Engineer: The target is a macro domain-containing protein, with this sequence: MKITVLLGDIAQLSVDALVNAANSSLLGGGGVDGAIHRAAGKKLLEECRTLNGCRTGEAKLTKGYNLPAKHVIHTVGPVWNGGSKGEKELLRDCYFNSLELAEKNGFQSIAFPCISTGRYRFPLDLAAKTAIETVVRYANETSKLEKVIFICNDQLNYTHYSDLLKKINEPSIIVEL

The starting minibinder is: MRSKEFEDRIFKLYRKAAYIADEEDLPEAAEEIDDLYLWVENGSSPSGSKKKFPNITEEEFERMLKEKLRKARRRKRQ

Computed backbone of the complex, before any changes:
Amino acid sequence: MKITVLLGDIAQLSVDALVNAANSSLLGGGGVDGAIHRAAGKKLLEECRTLNGCRTGEAKLTKGYNLPAKHVIHTVGPVWNGGSKGEKELLRDCYFNSLELAEKNGFQSIAFPCISTGRYRFPLDLAAKTAIETVVRYANETSKLEKVIFICNDQLNYTHYSDLLKKINEPSIIVEL
Amino acid sequence: MRSKEFEDRIFKLYRKAAYIADEEDLPEAAEEIDDLYLWVENGSSPSGSKKKFPNITEEEFERMLKEKLRKARRRKRQ
């Protein structure tokens, strides 16, 4: 499995699935979610209406419509409230359940935003660590998923991911910085 | 400590209000409804709400959701 980190706009990536940091209604919002919905067009929202929302930690699949990505995996990250409400475990679930959907659907590439590190205020260093640990653990269990992209819209997240990825020493993983 | 049944009912109320805001093209209400749900769910929201779990009943939550929709409908008519 190849893992890389980019600084850029997730809505412009050409991958099998991009992950949307959604709210629980799945009906759009600001930030990454807003950018994805604007780029995908109205049909994405129409499909999202059929999904009946999404609980924190869950993930649900839609088509990508007008996005360069073929599909969207919508996941709802936790809002940070001090760390004693299971926030780390819920964030792990977002990554794991998204990877499970990608594997189940035979996807070879997936791109993740920095889930919960914007308006939801998850500490950036802990979120990056949770994301990378989850992907590394998953990489030892699958042969179909070939590429994972972490895409950051800000320099501080990018630095945290870059620093952590430099430390990976797993025979099944190729890090591309 | 909140029961699973209470959390499920809160989620259903939230979802209903969010779908109404979407159907009626009330984007400001949709954002306010999401922030209110996050505050009730976690005791914190992106808008900087208080950092403790609110002591709120189902009925109070539904009333707050309906008020967000009512205010947004009034603004749209102006």
């Amino acid at each position: 499995m190849k893992i890389t980190v980019l600084l850029g706009d997730i809505a412009q990536l050409s991958v099998d699935a991009l992950v949307n940091a959604a709210n629980s209604s799945l009906l759009g919002g600001g930030g990454v979610d807003g950018a994805i919905h604007r780029a995908a067009g109205k049909k994405l929202l129409e499909e999202c209406r059929t999904l009946n929302g999404c609980r924190t930690g869950e993930a649900k699949l839609t088509k990508g419509y007008n996005l360069p990505a073929k599909h969207v995996i919508h996941t709802v990250g936790p809002v940070w409230n001090g760390g004693s409400k299971g926030e780390k475990e819920l964030l792990r679930d977002c990554y794991f359940n998204s990877l499970e959907l990608a594997e189940k659907n035979g996807f070879q590439s997936i791109a993740f935003p920095c889930i919960s590190t914007g308006r939801y205020r998850f500490p950036l260093d802990l979120a990056a660590k949770t994301a990378i640990e989850t992907v590394v653990r998953y990489a030892n269990e699958t042969s179909k998923l070939e590429k994972v992209i972490f895409i950051c819209n800000d320099q501080l997240n990018y630095t945290h991911y870059s620093d952590l990825l430099k430390k990976i020493n797993e025979p099944s993983i190729i890090v591309e910085l | 400590m909140r029961s699973k049944e209470f959390e499920d009912r809160i989620f259903k109320l939230y979802r209903k209000a969010a779908y109404i805001a979407d159907e009626e093209d009330l984007p400001e209400a949709a954002e306010e409804i999401d922030d209110l749900y996050l505050w009730v769910e976690n005791g914190s929201s992106p808008s900087g709400s208080k950092k403790k779990f609110p002591n709120i009943t189902e009925e109070e939550f539904e009333r707050m959701l309906k008020e967000k929709l009512r205010k947004a409908r009034r603004r749209k008519r102006q």

Analyst: Every structure and outcome here is a computed prediction, not a measurement.

Engineer: The first trial is S44N+P46A, in a binder loop. What do those residues touch, and what happens?

Analyst: Ser44 rests against the target's Asn81, and Pro46 against its Arg119 and Tyr120. The variant is expected to be a much weaker binder, with no reliable placement on the target. Losing proline's rigid ring may loosen the loop, though the two mutations can't be separated.

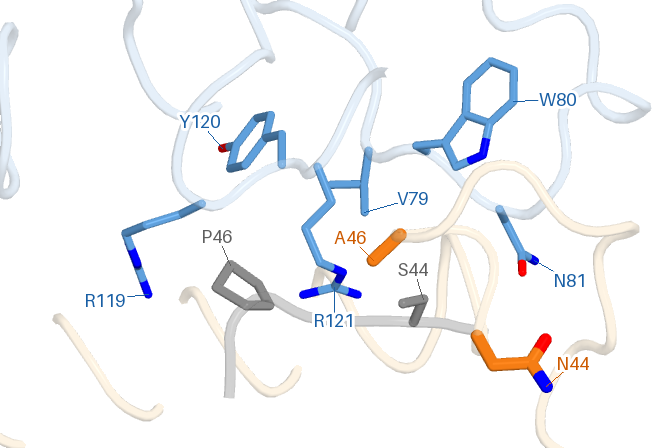
P46A and S44N overlaid on the earlier pose near target Asn81, Arg119 and Tyr120, with old side chains gray, new ones orange and target residues blue. Here and below, any dashes link polar atoms that lie close in one sampled model; the text counts only contacts that most of the models share.

Engineer: What about F11Y+E41L+S45Y+K51V?

Analyst: Phe11, in the binder's first helix, lies against target Gly53 and Arg55. Glu41, in the second, grazes target Thr56. In the loop, Ser45's backbone hydrogen-bonds to target Arg121, while Lys51 has no steady partner. A much weaker binder is expected. No dependable pose emerges to show which mutation is responsible.

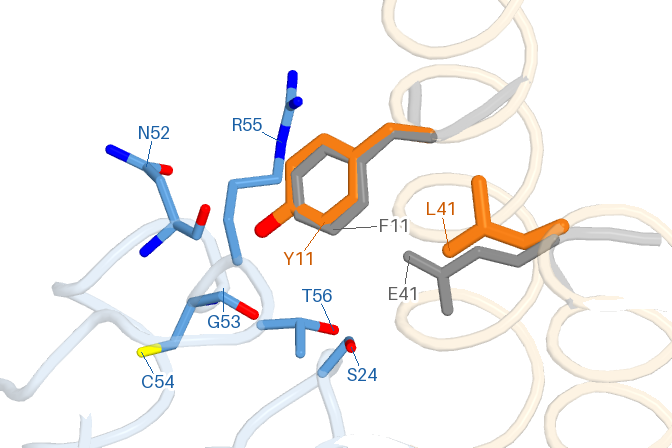
F11Y and E41L overlaid on the earlier pose, near target Gly53, Arg55 and Thr56.

Engineer: And D22A+D34N+S44I+K51R?

Analyst: Asp22, in the first helix, touches target Leu27 and forms a salt bridge with Arg49. Asp34, in the second, meets target Asn23. Ser44 sits on target Asn81, and Lys51 is free. This is expected to be a much stronger binder, and becomes the best design so far.

Ala22 settles against target Leu45, Asn34 adds a hydrogen bond to target Tyr120, and Ile44 stays on Asn81. Arg51 remains free. Binder Tyr14 gains a hydrogen bond to target Asn23, while Asp8 loses its salt bridge to target Arg55. A small nonpolar group beside leucine and an amide able to donate hydrogen bonds plausibly help, but neither is tested alone.

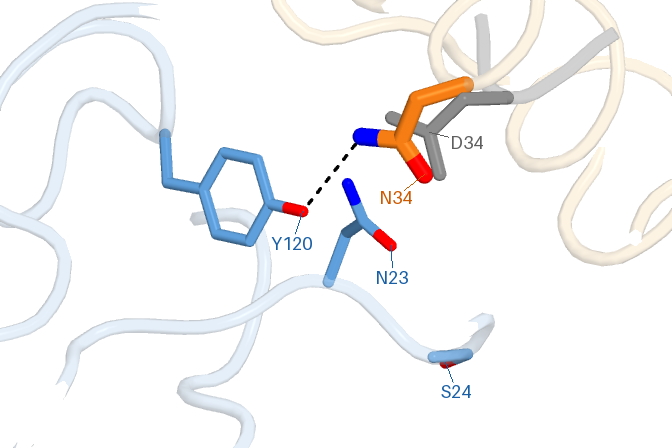
D34N beside target Asn23, Ser24 and Tyr120.

Engineer: Building on that, what does F11R+E23L do?

Analyst: Phe11 now lies against target Ser24 and Gly53, and Glu23, in the same helix, skims target Lys42 and Leu45. Predicted binding is about unchanged, so neither mutation is kept. Arg11 finds no steady partner and Leu23 only brushes Leu45, suggesting that the phenylalanine ring is dispensable here.

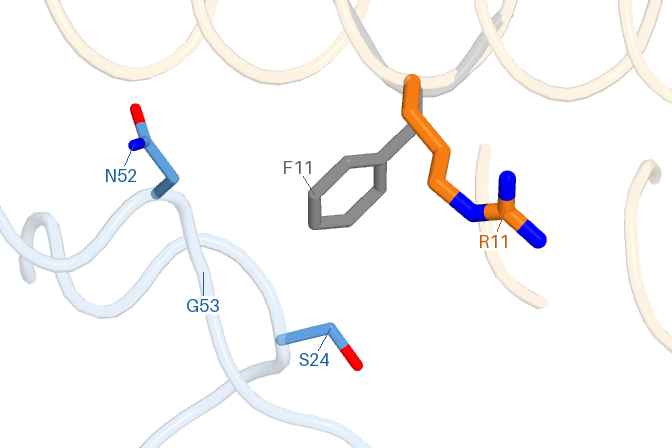
F11R near target Ser24, Asn52 and Gly53.

Engineer: How about F11M+A22F+E23W+L38F?

Analyst: Besides Phe11 and Glu23, this replaces Ala22, against target Leu45, and Leu38, which lies in the second helix against target Val79 and Tyr120. The result is expected to be a far weaker binder, and has no trustworthy pose. The added aromatic bulk may crowd the interface.

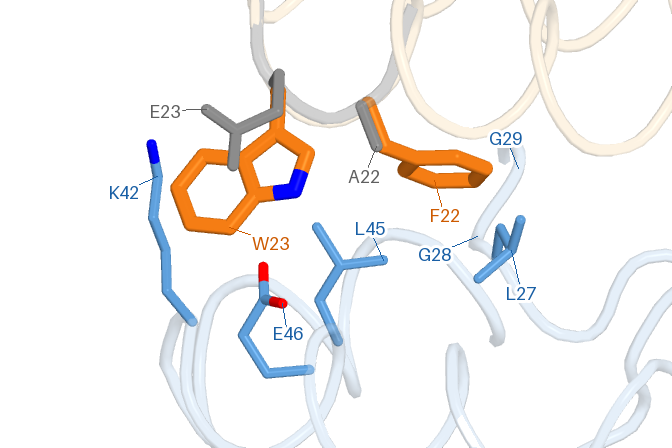
A22F and E23W overlaid on the earlier pose, near target Leu27, Lys42 and Leu45.

Engineer: What happens with F11L+E23L+E31K+I44K?

Analyst: Phe11 and Glu23 start as before. Glu31, in the second helix, touches target Gly30, and Ile44 covers target Asn81. We expect a weaker binder. Leu11 keeps Ser24 but loses Gly53, Leu23 stays peripheral, and Lys44 hardly reaches Asn81. Lys31 lands beside target Arg119, where positive charges may repel, and binder Asn34 trades its hydrogen bond to target Tyr120 for one to Arg119.

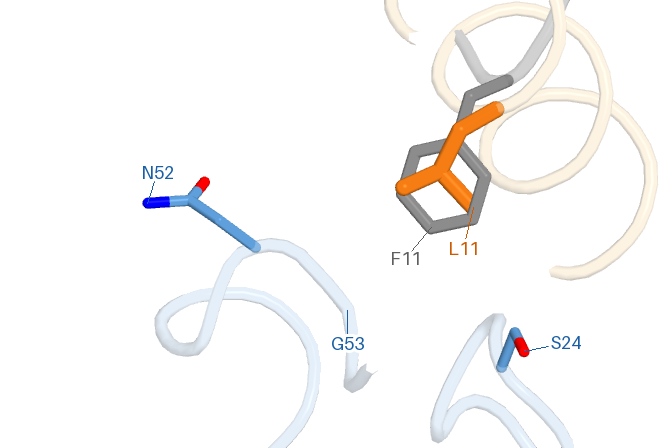
F11L near target Ser24, Asn52 and Gly53.

Engineer: Next is R15E+L38D. What is being replaced?

Analyst: Arg15, in the first helix, hydrogen-bonds to the target backbone at Ser25, Cys48 and Arg49, and leans on Leu27, Asn52 and Gly53. Leu38 touches target Val79 and Tyr120. The variant is expected to bind about equally well, and is not adopted. Glu15 makes only glancing contact, but Asp38 hydrogen-bonds to Tyr120, and binder Phe11 and Tyr14 gain contacts at target Ser25. Those gains may offset the losses.

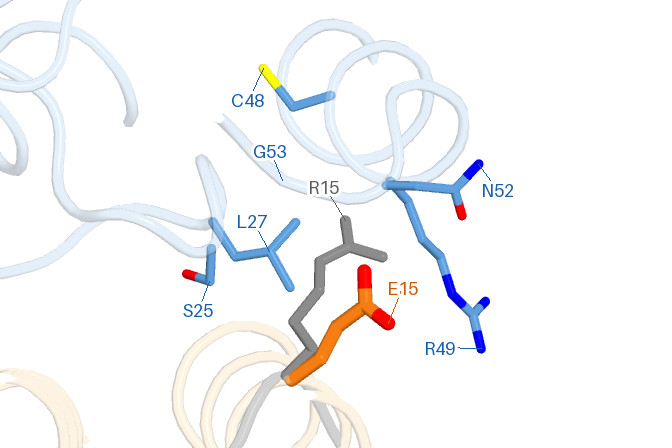
R15E among target Ser25, Leu27, Cys48, Arg49 and Asn52.

Engineer: And R15G+E31L+L38F+P46G?

Analyst: This removes Arg15's hydrogen bonds to the target backbone and alters Glu31 at target Gly30, Leu38 at Val79 and Tyr120, and Pro46 at Arg119 and Tyr120. It is expected to be a much weaker binder. No pose is convincing, but glycines could destabilize both helix and loop, and Phe38 may be too bulky.

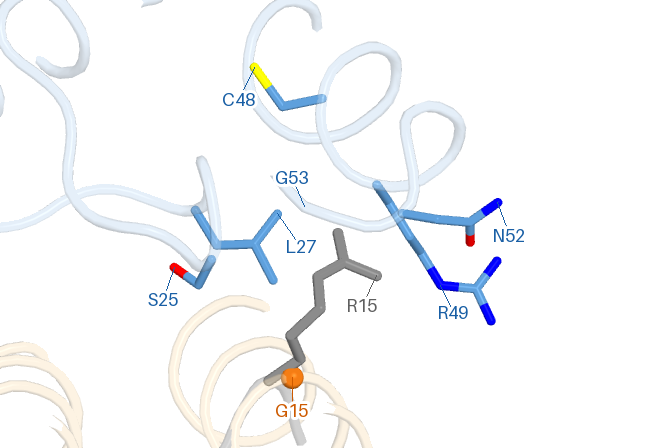
R15G near target Ser25, Leu27, Cys48 and Arg49.

Engineer: What does A18E+Y37Q change?

Analyst: Ala18, in the first helix, sits against target Leu27, and Tyr37, in the second, brushes target Ser24. A weaker binder is expected. Glu18 turns to target Ser25 and hydrogen-bonds to Asn23, while Gln37 has no lasting contact. Binder Tyr14 loses its packing on Ser24, and Pro46 its packing on target Arg119. The new hydrogen bond may not repay the lost packing.

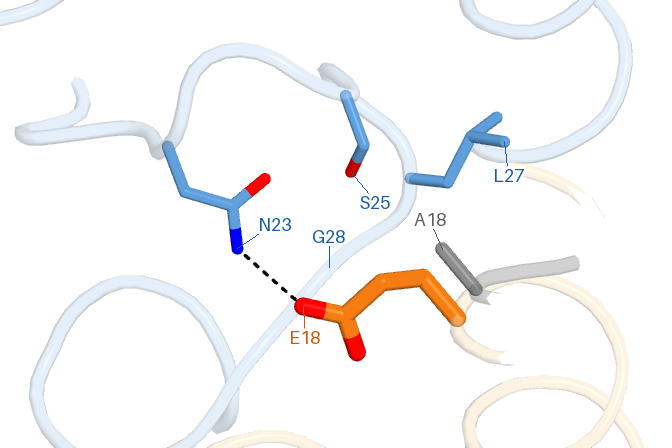
A18E near target Asn23, Ser25 and Leu27.

Engineer: How does F11W+I44L fare?

Analyst: Phe11 starts on target Ser24 and Gly53, and Ile44 on target Asn81. The pair is expected to make a much weaker binder. Trp11 keeps the same partners, Leu44 shifts to target Val79 and Arg121, and binder Arg15 lets go of target Ser25 and Leu27. Arg15 lost similar contacts at no apparent cost with F11R+E23L, so the contacts don't explain a drop this large.

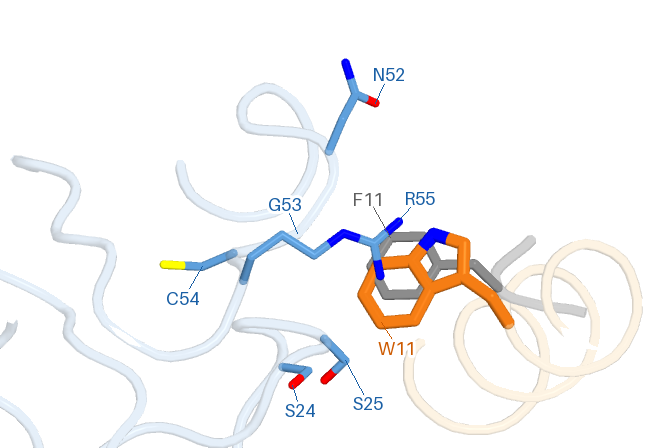
F11W near target Ser24, Ser25 and Gly53.

Engineer: What about E31D+S47K?

Analyst: Glu31 touches target Gly30, and Ser47, in the loop, has no steady partner. This is expected to be a stronger binder, and is now the best design so far. Asp31 hydrogen-bonds to the backbone of Gly30 and nestles against target Gly29 and Arg119, while Lys47 only skims target Arg119 and Arg121. The shorter acid probably fits better against this glycine-rich loop, whose backbone is unshielded by side chains, though Lys47 could contribute.

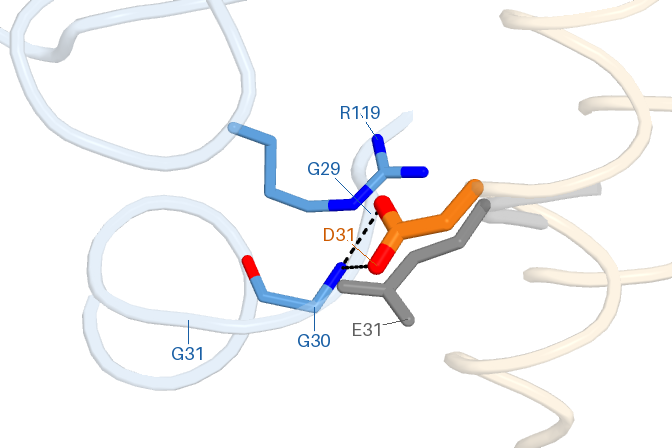
E31D beside target Gly29, Gly30 and Arg119.

Engineer: From there, what does Y19A+A30G+N34H+Y37L do?

Analyst: Tyr19, in the first helix, lies across target Leu45, Glu46 and Arg49, hydrogen-bonding to the latter two. In the second helix, Ala30 grazes target Gly28 and Gly29, Asn34 links target Asn23 and Tyr120, and Tyr37 brushes target Ser24. The variant is expected to be a weaker binder. His34 adds hydrogen bonds to Ser24, but Ala19, Gly30 and Leu37 make only faint contact. Losing Tyr19's ring and hydroxyl is a plausible cause.

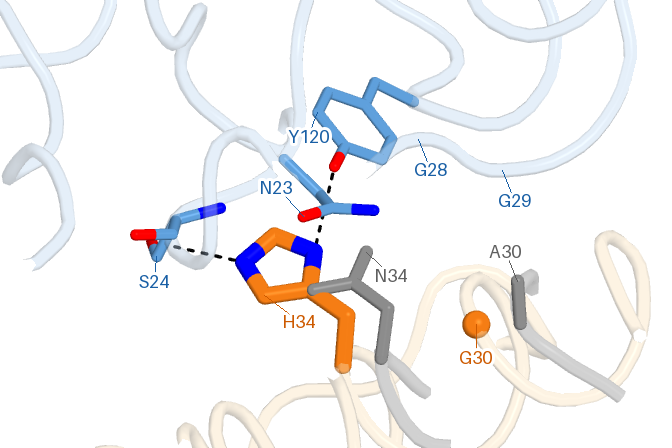
N34H and A30G near target Asn23, Ser24, Gly28 and Tyr120.

Engineer: And D31E+K50R?

Analyst: Asp31 holds the backbone of target Gly30 and touches Gly29 and Arg119, while the binder loop's Lys50 has no steady partner. Expect a weaker binder. Glu31 still touches Gly30 and Arg119 but loses the hydrogen bond, and Arg50 stays free. This supports the idea that the acid's length matters, without strictly isolating it.

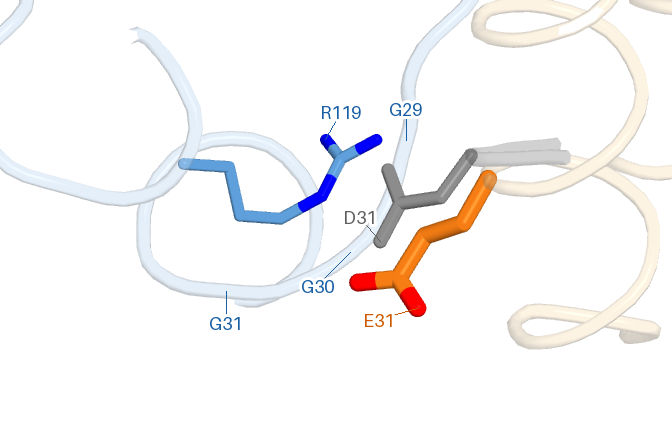
D31E beside target Gly29, Gly30 and Arg119.

Engineer: What comes of A18L+Y19H?

Analyst: Ala18 rests on target Leu27, and Tyr19 spans target Leu45, Glu46 and Arg49. The expectation is a far weaker binder, with no reliable docked position. Leucine may not fit where alanine did, and histidine may fall short of tyrosine's partners.

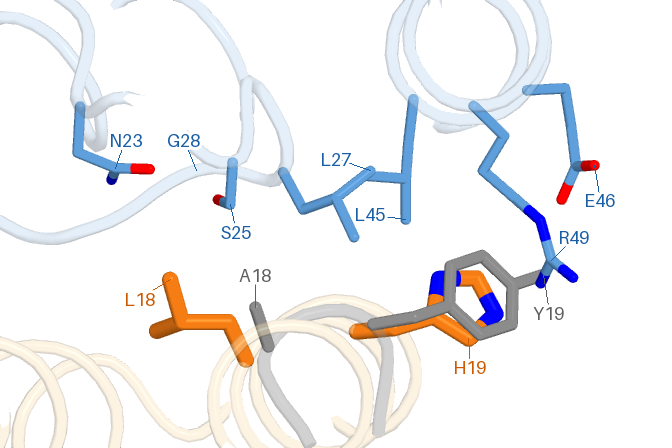
Y19H and A18L near target Leu27, Leu45, Glu46 and Arg49.

Engineer: How about F11L+A22V+E23N+L38S?

Analyst: Phe11 touches target Ser24 and Gly53, Ala22 meets target Leu45, Glu23 grazes that same leucine, and Leu38 lies on target Tyr120. This is expected to be a much weaker binder. Leu11 and Ser38 make only slight contact, Asn23 of the binder makes no steady contact, and Val22 moves to target Gly28. Binder Ala18 also leaves target Leu27, so lost packing along both helices is a likely cause.

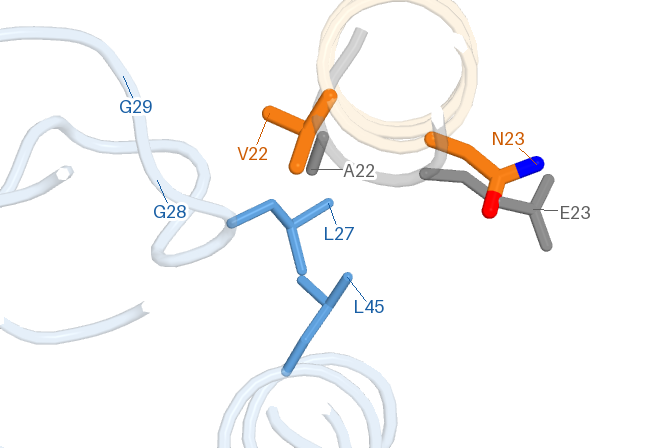
A22V and E23N near target Leu27, Gly28 and Leu45.

Engineer: Which design comes out best overall?

Analyst: The one carrying D22A+D34N+S44I+K51R and E31D+S47K. It has a confidently predicted interface and is expected to be a much stronger binder than the start.

Its sequence is: MRSKEFEDRIFKLYRKAAYIAAEEDLPEAADEINDLYLWVENGISPKGSKRKFPNITEEEFERMLKEKLRKARRRKRQ

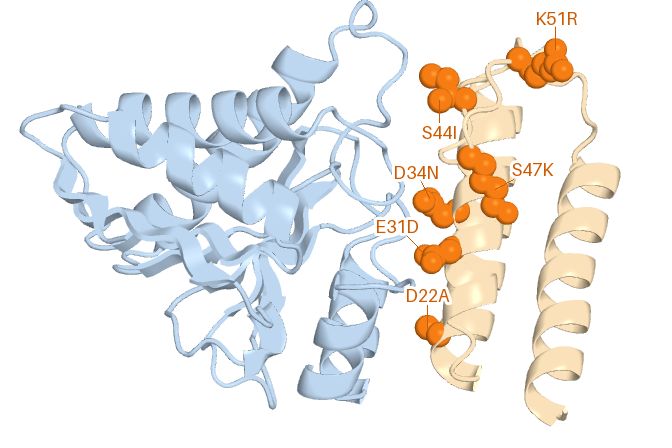
The final complex, with the target pale blue, the binder pale orange and side chains that differ from the start as orange spheres.

Engineer: So what does this target want from a binder?

Analyst: On the first helix, the predictions favor small alanines at 18 and 22 against target Leu27 and Leu45, and Tyr19 reaching target Glu46 and Arg49. Tyr14, never varied, hydrogen-bonds to target Asn23 and Ser25. Phe11 and Arg15 also line the interface, though each could be replaced in one combination without predicted loss.

On the second helix, they favor a short acid at 31 for the backbone of target Gly30, and Asn34 hydrogen-bonding to target Tyr120. That tyrosine also meets the binder's Leu38, or an aspartate there, and the unvaried Asp35 pairs with target Arg119. In the loop, they favor Ile44 against target Val79 and Asn81, and Pro46 against Arg119 and Tyr120.

They lean against larger side chains at 18 and 22, phenylalanine at 38, a positive charge at 31, and replacing Tyr19 or Pro46. Because mutations always came in groups, each preference is an inference.